Biochemist: Which surface does this nanobody cover? Its target is a CENP-V/GFA domain-containing protein from Sphingomonadales.

Target: MTSRIAHCHCRQLQITTSGEPYAVVMCHCRGCQQRTGAPFGVGAYFKLSDYKIAGKSNPYVRTGASGSPFENRFCPDCGTTVYWLTPFHPDGIGIATGCFEGDDLPAPSRSVWESERHQWVDVPAKDRWLEGRGGAKVAE

Starting binder: EVQLVESGGGLVQPGRSLTLSCAASGFESIPVYMGWYRQAPGKQRELVAAIVLGYPAYADSVKGRFTISRDNAKNSIYLQMNSLRPEDTALYYCAASDGETYPLYWGQGTQVTVSS

Structural biologist: It covers a patch of strands and loops, where the target's L48, P69, L85, P87 and P90 offer nonpolar surface beside charged E71, R73 and D91. Numbering is sequential along each chain, with no antibody scheme. All structures and binding outcomes here are computed, not measured.

Biochemist: Does A to H at position 57 enhance binding? That CDR2 alanine rests against the target's P90.

Structural biologist: No, it reduces predicted binding. The mutant has no reliable placement, but an imidazole ring may be too bulky where a methyl group fits.

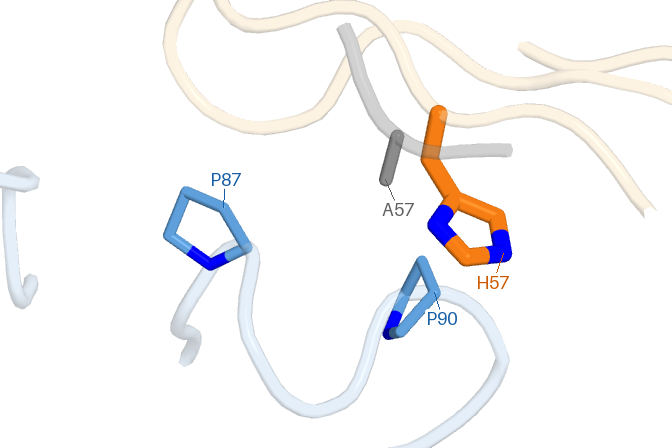
A to H at position 57, with the old side chain gray, the new one orange, and target P87 and P90 blue. Dashes in these pictures mark polar contacts in a single prediction; the text goes by what most predictions agree on, which may be fewer bonds.

Biochemist: Verdict on Y to N at position 33? This CDR1 tyrosine touches target L48 and P90 and hydrogen-bonds to the P90 backbone.

Structural biologist: Detrimental, by prediction. The new contacts are uncertain. Asparagine can form hydrogen bonds, but probably lacks the ring's reach and packing surface.

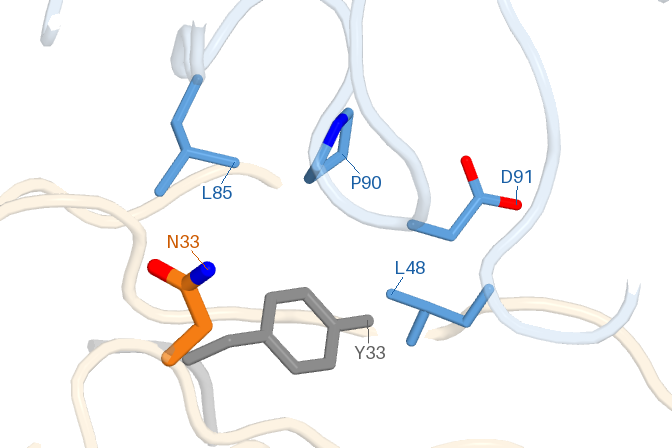
Y to N at position 33, beside target L48, L85, P90 and D91.

Biochemist: Say we put L to F at position 104 into CDR3, where the leucine meets target L48. Gain, loss, or no real change?

Structural biologist: A predicted loss, with no dependable pose. Both residues are hydrophobic, so the ring's size or shape may be the trouble.

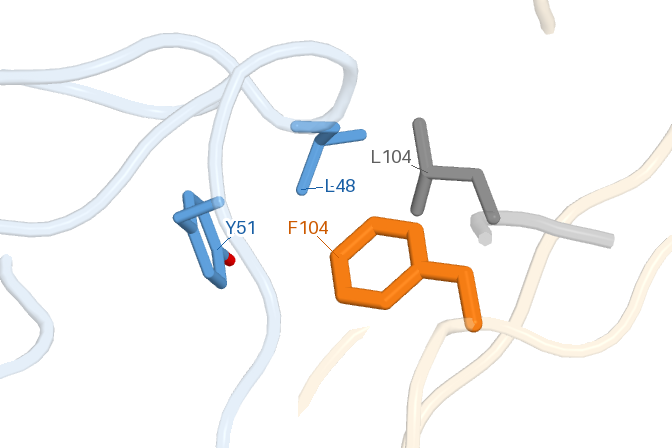
L to F at position 104, near target L48 and Y51.

Biochemist: Evaluate Y in place of a CDR2 leucine: L to Y at position 53. The leucine lies against target P69, E71 and L85.

Structural biologist: Predicted affinity decreases. Where the tyrosine sits is unclear, though its long, rigid side chain may crowd that spot.

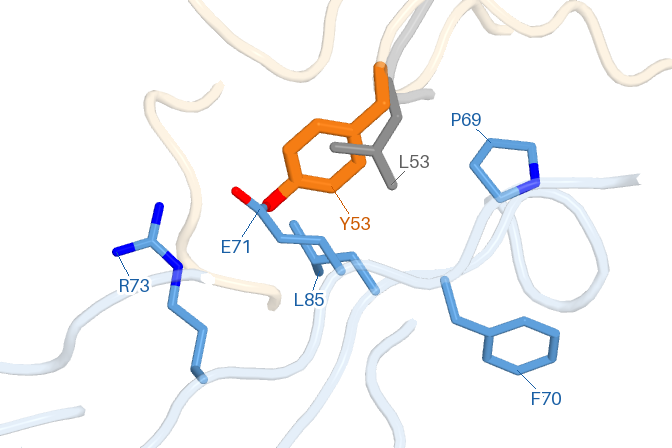
L to Y at position 53, overlaid on the baseline pose near target P69, E71 and L85.

Biochemist: Does L to Q at position 53, replacing that same leucine, enhance binding?

Structural biologist: No, modelled binding weakens, and the pose is unresolved. Glutamine is closer in size but polar, so together these mutants suggest that both leucine's shape and its greasiness matter.

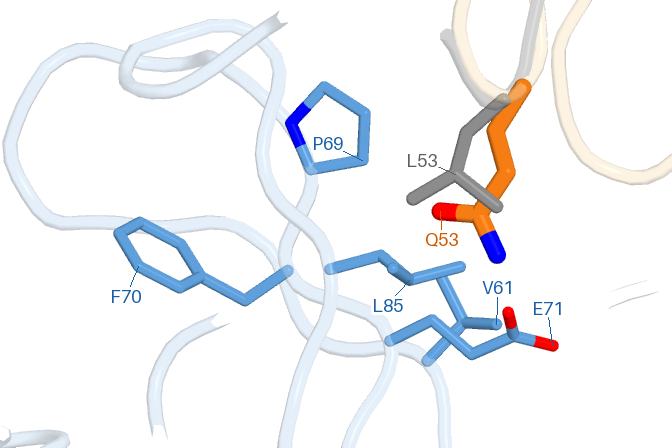
L to Q at position 53, overlaid on the baseline pose near target P69, F70, E71 and L85.

Biochemist: Verdict on combining V to T at position 32, Y to T at position 33 and Y to M at position 102? The valine grazes target E71 and L85, and binder Y33 holds target L48 and P90. CDR3's Y102 touches target S49, Y51 and K52, hydrogen-bonding to the S49 backbone.

Structural biologist: Detrimental in the prediction, without trustworthy new contacts. Removing both aromatic rings plausibly costs packing and hydrogen bonds, but no single swap can be blamed.

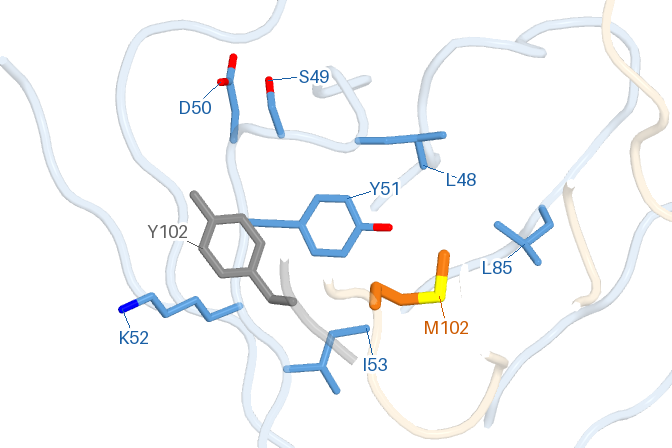
Y to M at position 102, overlaid on the baseline pose near target S49, Y51 and K52.

Biochemist: Say we combine L to F at position 53, Y to P at position 55 and Y to E at position 102. Binder L53 and Y102 have the contacts just described, and CDR2's Y55 leans on target P69 and P87. Gain, loss, or no real change?

Structural biologist: A computed loss. The geometry is uncertain and the causes are entangled. Proline might distort CDR2, while the other swaps might disturb packing.

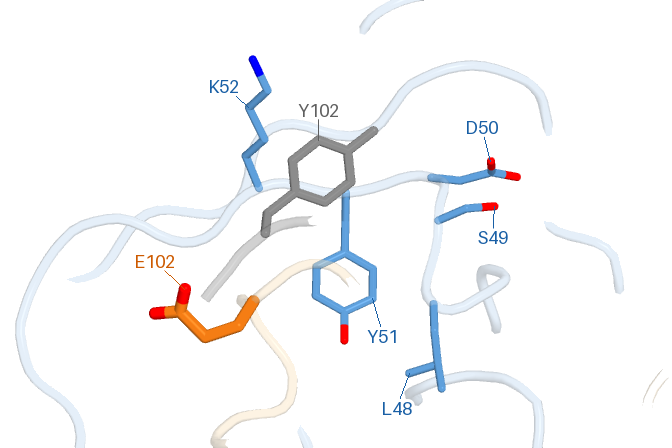
Y to E at position 102, overlaid on the baseline pose near target S49, D50, Y51 and K52.

Biochemist: Evaluate A to L at position 50. This CDR2 alanine only brushes target P90.

Structural biologist: Affinity is expected to decrease. No clear pose emerges, but a light contact need not mean there is room for leucine. The starting design remains the baseline.

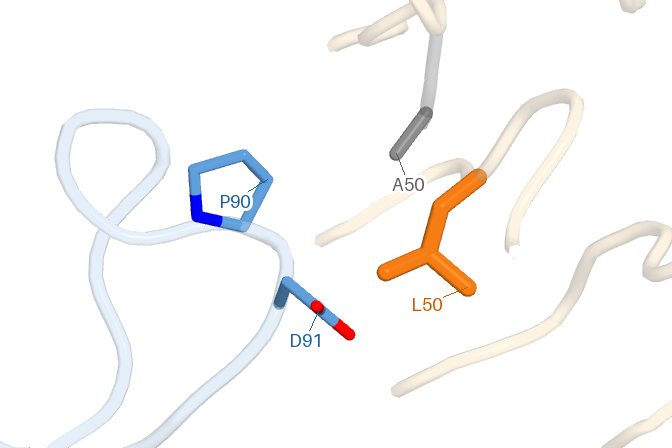
A to L at position 50, beside target P90 and D91.

Biochemist: Does Y to F at position 55 enhance binding? That is the tyrosine against target P69 and P87.

Structural biologist: Yes, it enhances predicted binding, and this mutant becomes the baseline. Phenylalanine keeps both prolines and also touches target S68. The ring seems to do the work, and dropping the hydroxyl may let it settle more comfortably.

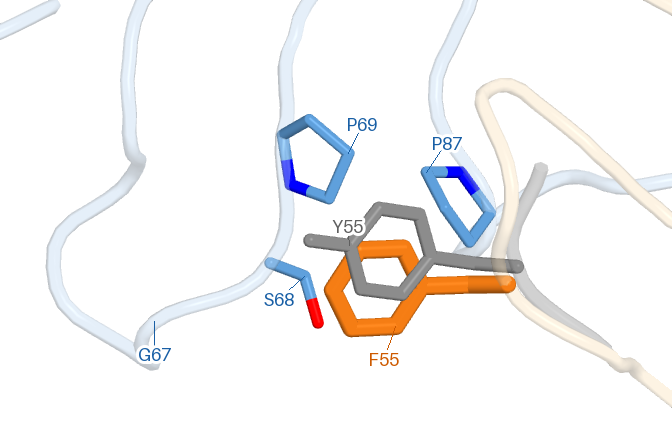
Y to F at position 55, with target G67, S68, P69 and P87.

Biochemist: Verdict on L to K at position 104, replacing the leucine next to target L48?

Structural biologist: Detrimental, as modelled. Lysine cannot be placed with confidence, but its charge is probably a poor match for a hydrophobic neighbor.

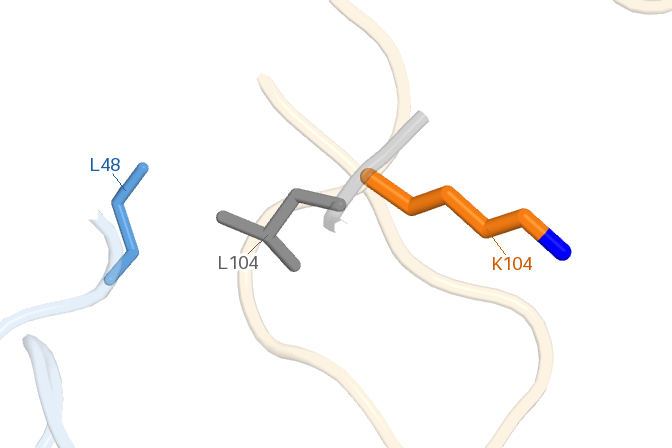
L to K at position 104, beside target L48.

Biochemist: Say we combine V to T at position 52, G to A at position 99 and Y to N at position 102. In this baseline, CDR2's V52 nestles among target L85, T86, P87 and P90, and the backbone of CDR3's G99 hydrogen-bonds to target R73. Binder Y102 touches target L48, Y51, K52 and I53, bonding to the L48 and Y51 backbones. Gain, loss, or no real change?

Structural biologist: A large predicted loss, with no reliable structure. Added polarity at 52, restricted backbone freedom at 99 and the missing ring at 102 could each contribute.

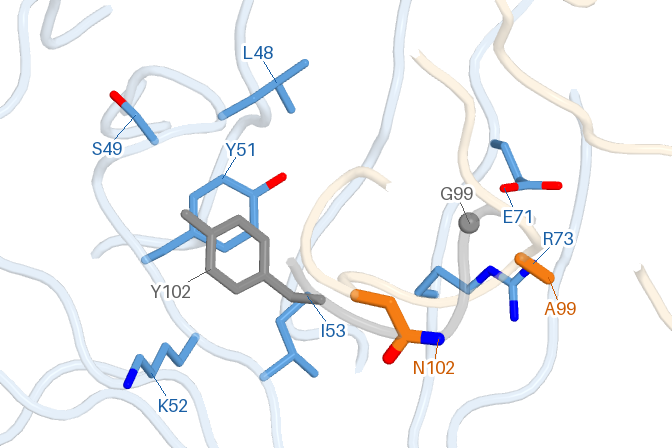
Y to N at position 102 and G to A at position 99, overlaid on the baseline pose near target L48, Y51, I53 and R73.

Biochemist: Evaluate V to L at position 52 alone, in that niche of target L85, T86, P87 and P90.

Structural biologist: Computed affinity decreases sharply. The new contacts are unknown, but since leucine is also hydrophobic, I suspect the niche is too tight for it.

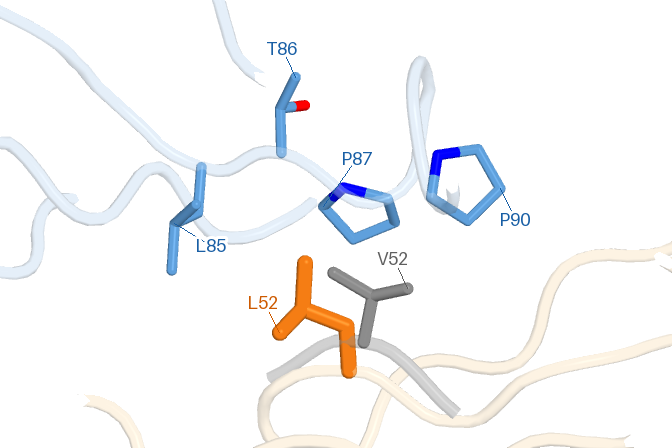
V to L at position 52, among target L85, T86, P87 and P90.

Biochemist: Does L to F at position 104 enhance binding now that the baseline carries F55? The leucine still touches target L48.

Structural biologist: No, it greatly reduces predicted binding. The pose is again doubtful, but a loss in both backgrounds suggests that the ring fits poorly here.

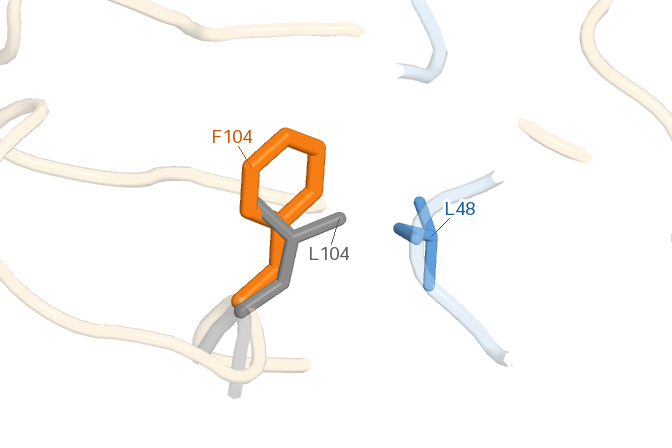
L to F at position 104, next to target L48.

Biochemist: Verdict on P to E at position 103? This CDR3 proline makes no consistent contact with the target.

Structural biologist: Strongly beneficial in the prediction, so it joins F55 in the baseline. The glutamate only skims target Y51 and K52, but its neighbors change partners. Binder E100 gains a hydrogen bond to the target's S57 backbone, and the backbones of binder E100 and T101 bond to target Y83 and Y51, respectively. Binder Y102 stops packing against target Y51. Removing proline may let the loop rearrange, and the charge may suit target K52, although no salt bridge to it appears.

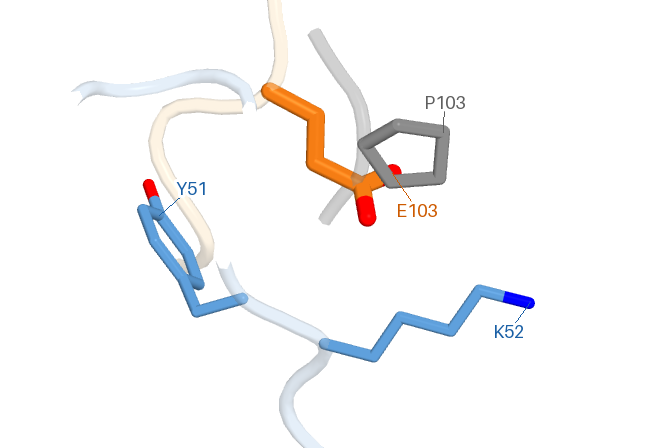
P to E at position 103, near target Y51 and K52.

Biochemist: Say we combine I to S at position 30, F to Y at position 55 and S to L at position 97. Neither CDR1's I30 nor CDR3's S97 steadily touches the target, while the phenylalanine meets target S68, P69 and P87. Gain, loss, or no real change?

Structural biologist: A predicted gain, and all three swaps enter the baseline. The new leucine reaches target L48, the serine makes no steady contact, and the restored tyrosine keeps the prolines but loses target S68. Binder V32 and Y33 now pack against target L85, and binder Y102 against target I53, while the hydrogen bonds just gained by binder E100 and T101 disappear. Better hydrophobic packing may outweigh that loss, but no swap can take the credit alone.

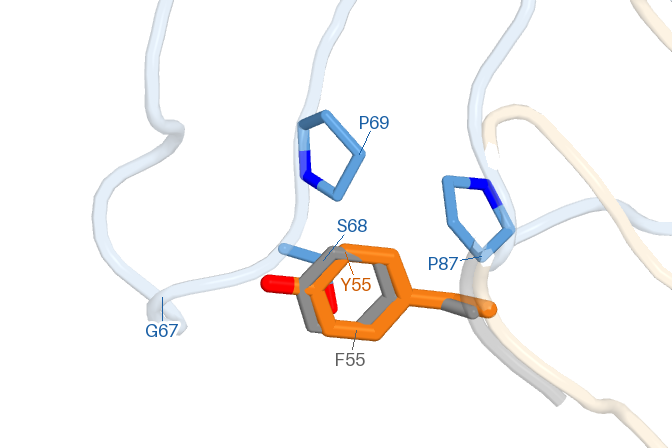
F to Y at position 55, with target G67, S68, P69 and P87.

Biochemist: Evaluate Y to W at position 33. The tyrosine now touches target L48, L85 and P90 and hydrogen-bonds to the P90 backbone.

Structural biologist: No discernible effect on predicted affinity, so the baseline keeps tyrosine. Tryptophan retains the hydrogen bond and target L48 and L85, but loses the packing against P90. Another large aromatic with a hydrogen-bond donor apparently does much the same job.

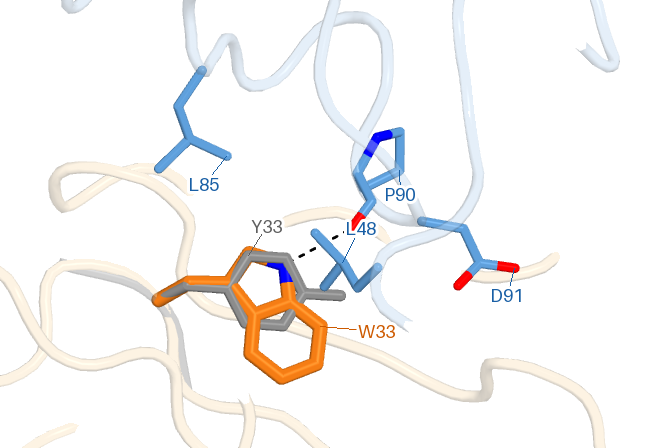
Y to W at position 33, beside target L48, L85, P90 and D91.

Biochemist: Which design comes out best overall?

Structural biologist: The one carrying I to S at position 30, S to L at position 97 and P to E at position 103, with position 55 back to tyrosine. It is predicted to bind far better than the start, and its interface is modelled with confidence.

Its sequence: EVQLVESGGGLVQPGRSLTLSCAASGFESSPVYMGWYRQAPGKQRELVAAIVLGYPAYADSVKGRFTISRDNAKNSIYLQMNSLRPEDTALYYCAALDGETYELYWGQGTQVTVSS

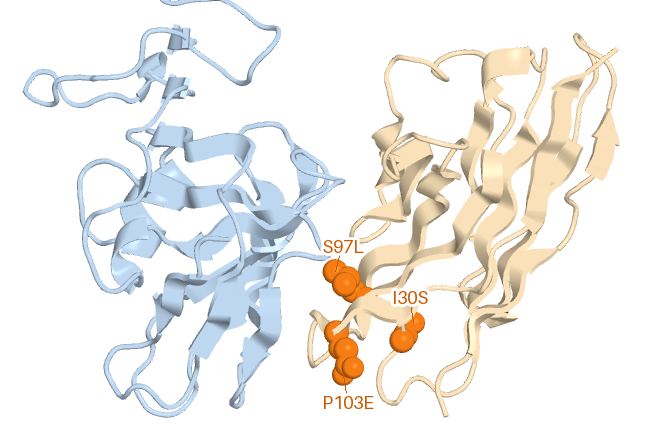
The whole final complex, with the target pale blue, the binder pale orange and the side chains that differ from the start as orange spheres.

Biochemist: So what does this target want from a binder?

Structural biologist: The predictions favor closely fitted nonpolar side chains over its leucines and prolines. That means valine at binder position 52, leucine at 53 against target P69 and L85, and leucine at 104 against target L48. Binder L97 joins that last patch, though its benefit is not isolated. They favor aromatics too: tyrosine or tryptophan at 33 to reach the target's P90 backbone, and phenylalanine or tyrosine at 55, with phenylalanine ahead in the direct comparison.

Polar contacts complete the best model. The binder's framework Y37 hydrogen-bonds to target D91, beside framework L47. Target R73 takes a backbone hydrogen bond from binder G99 and a salt bridge from binder E100. Binder Y102 lies against target I53, R73, Y83, L85 and I93 and hydrogen-bonds to target E71 and Y51. Next to it, at 103, glutamate is favored over proline.

The predictions argue against bulk in place of the binder's A50 and A57, leucine at 52, tyrosine or glutamine at 53, asparagine at 33, and phenylalanine or lysine at 104. On this surface, fit appears to count for more than simply adding hydrophobic bulk.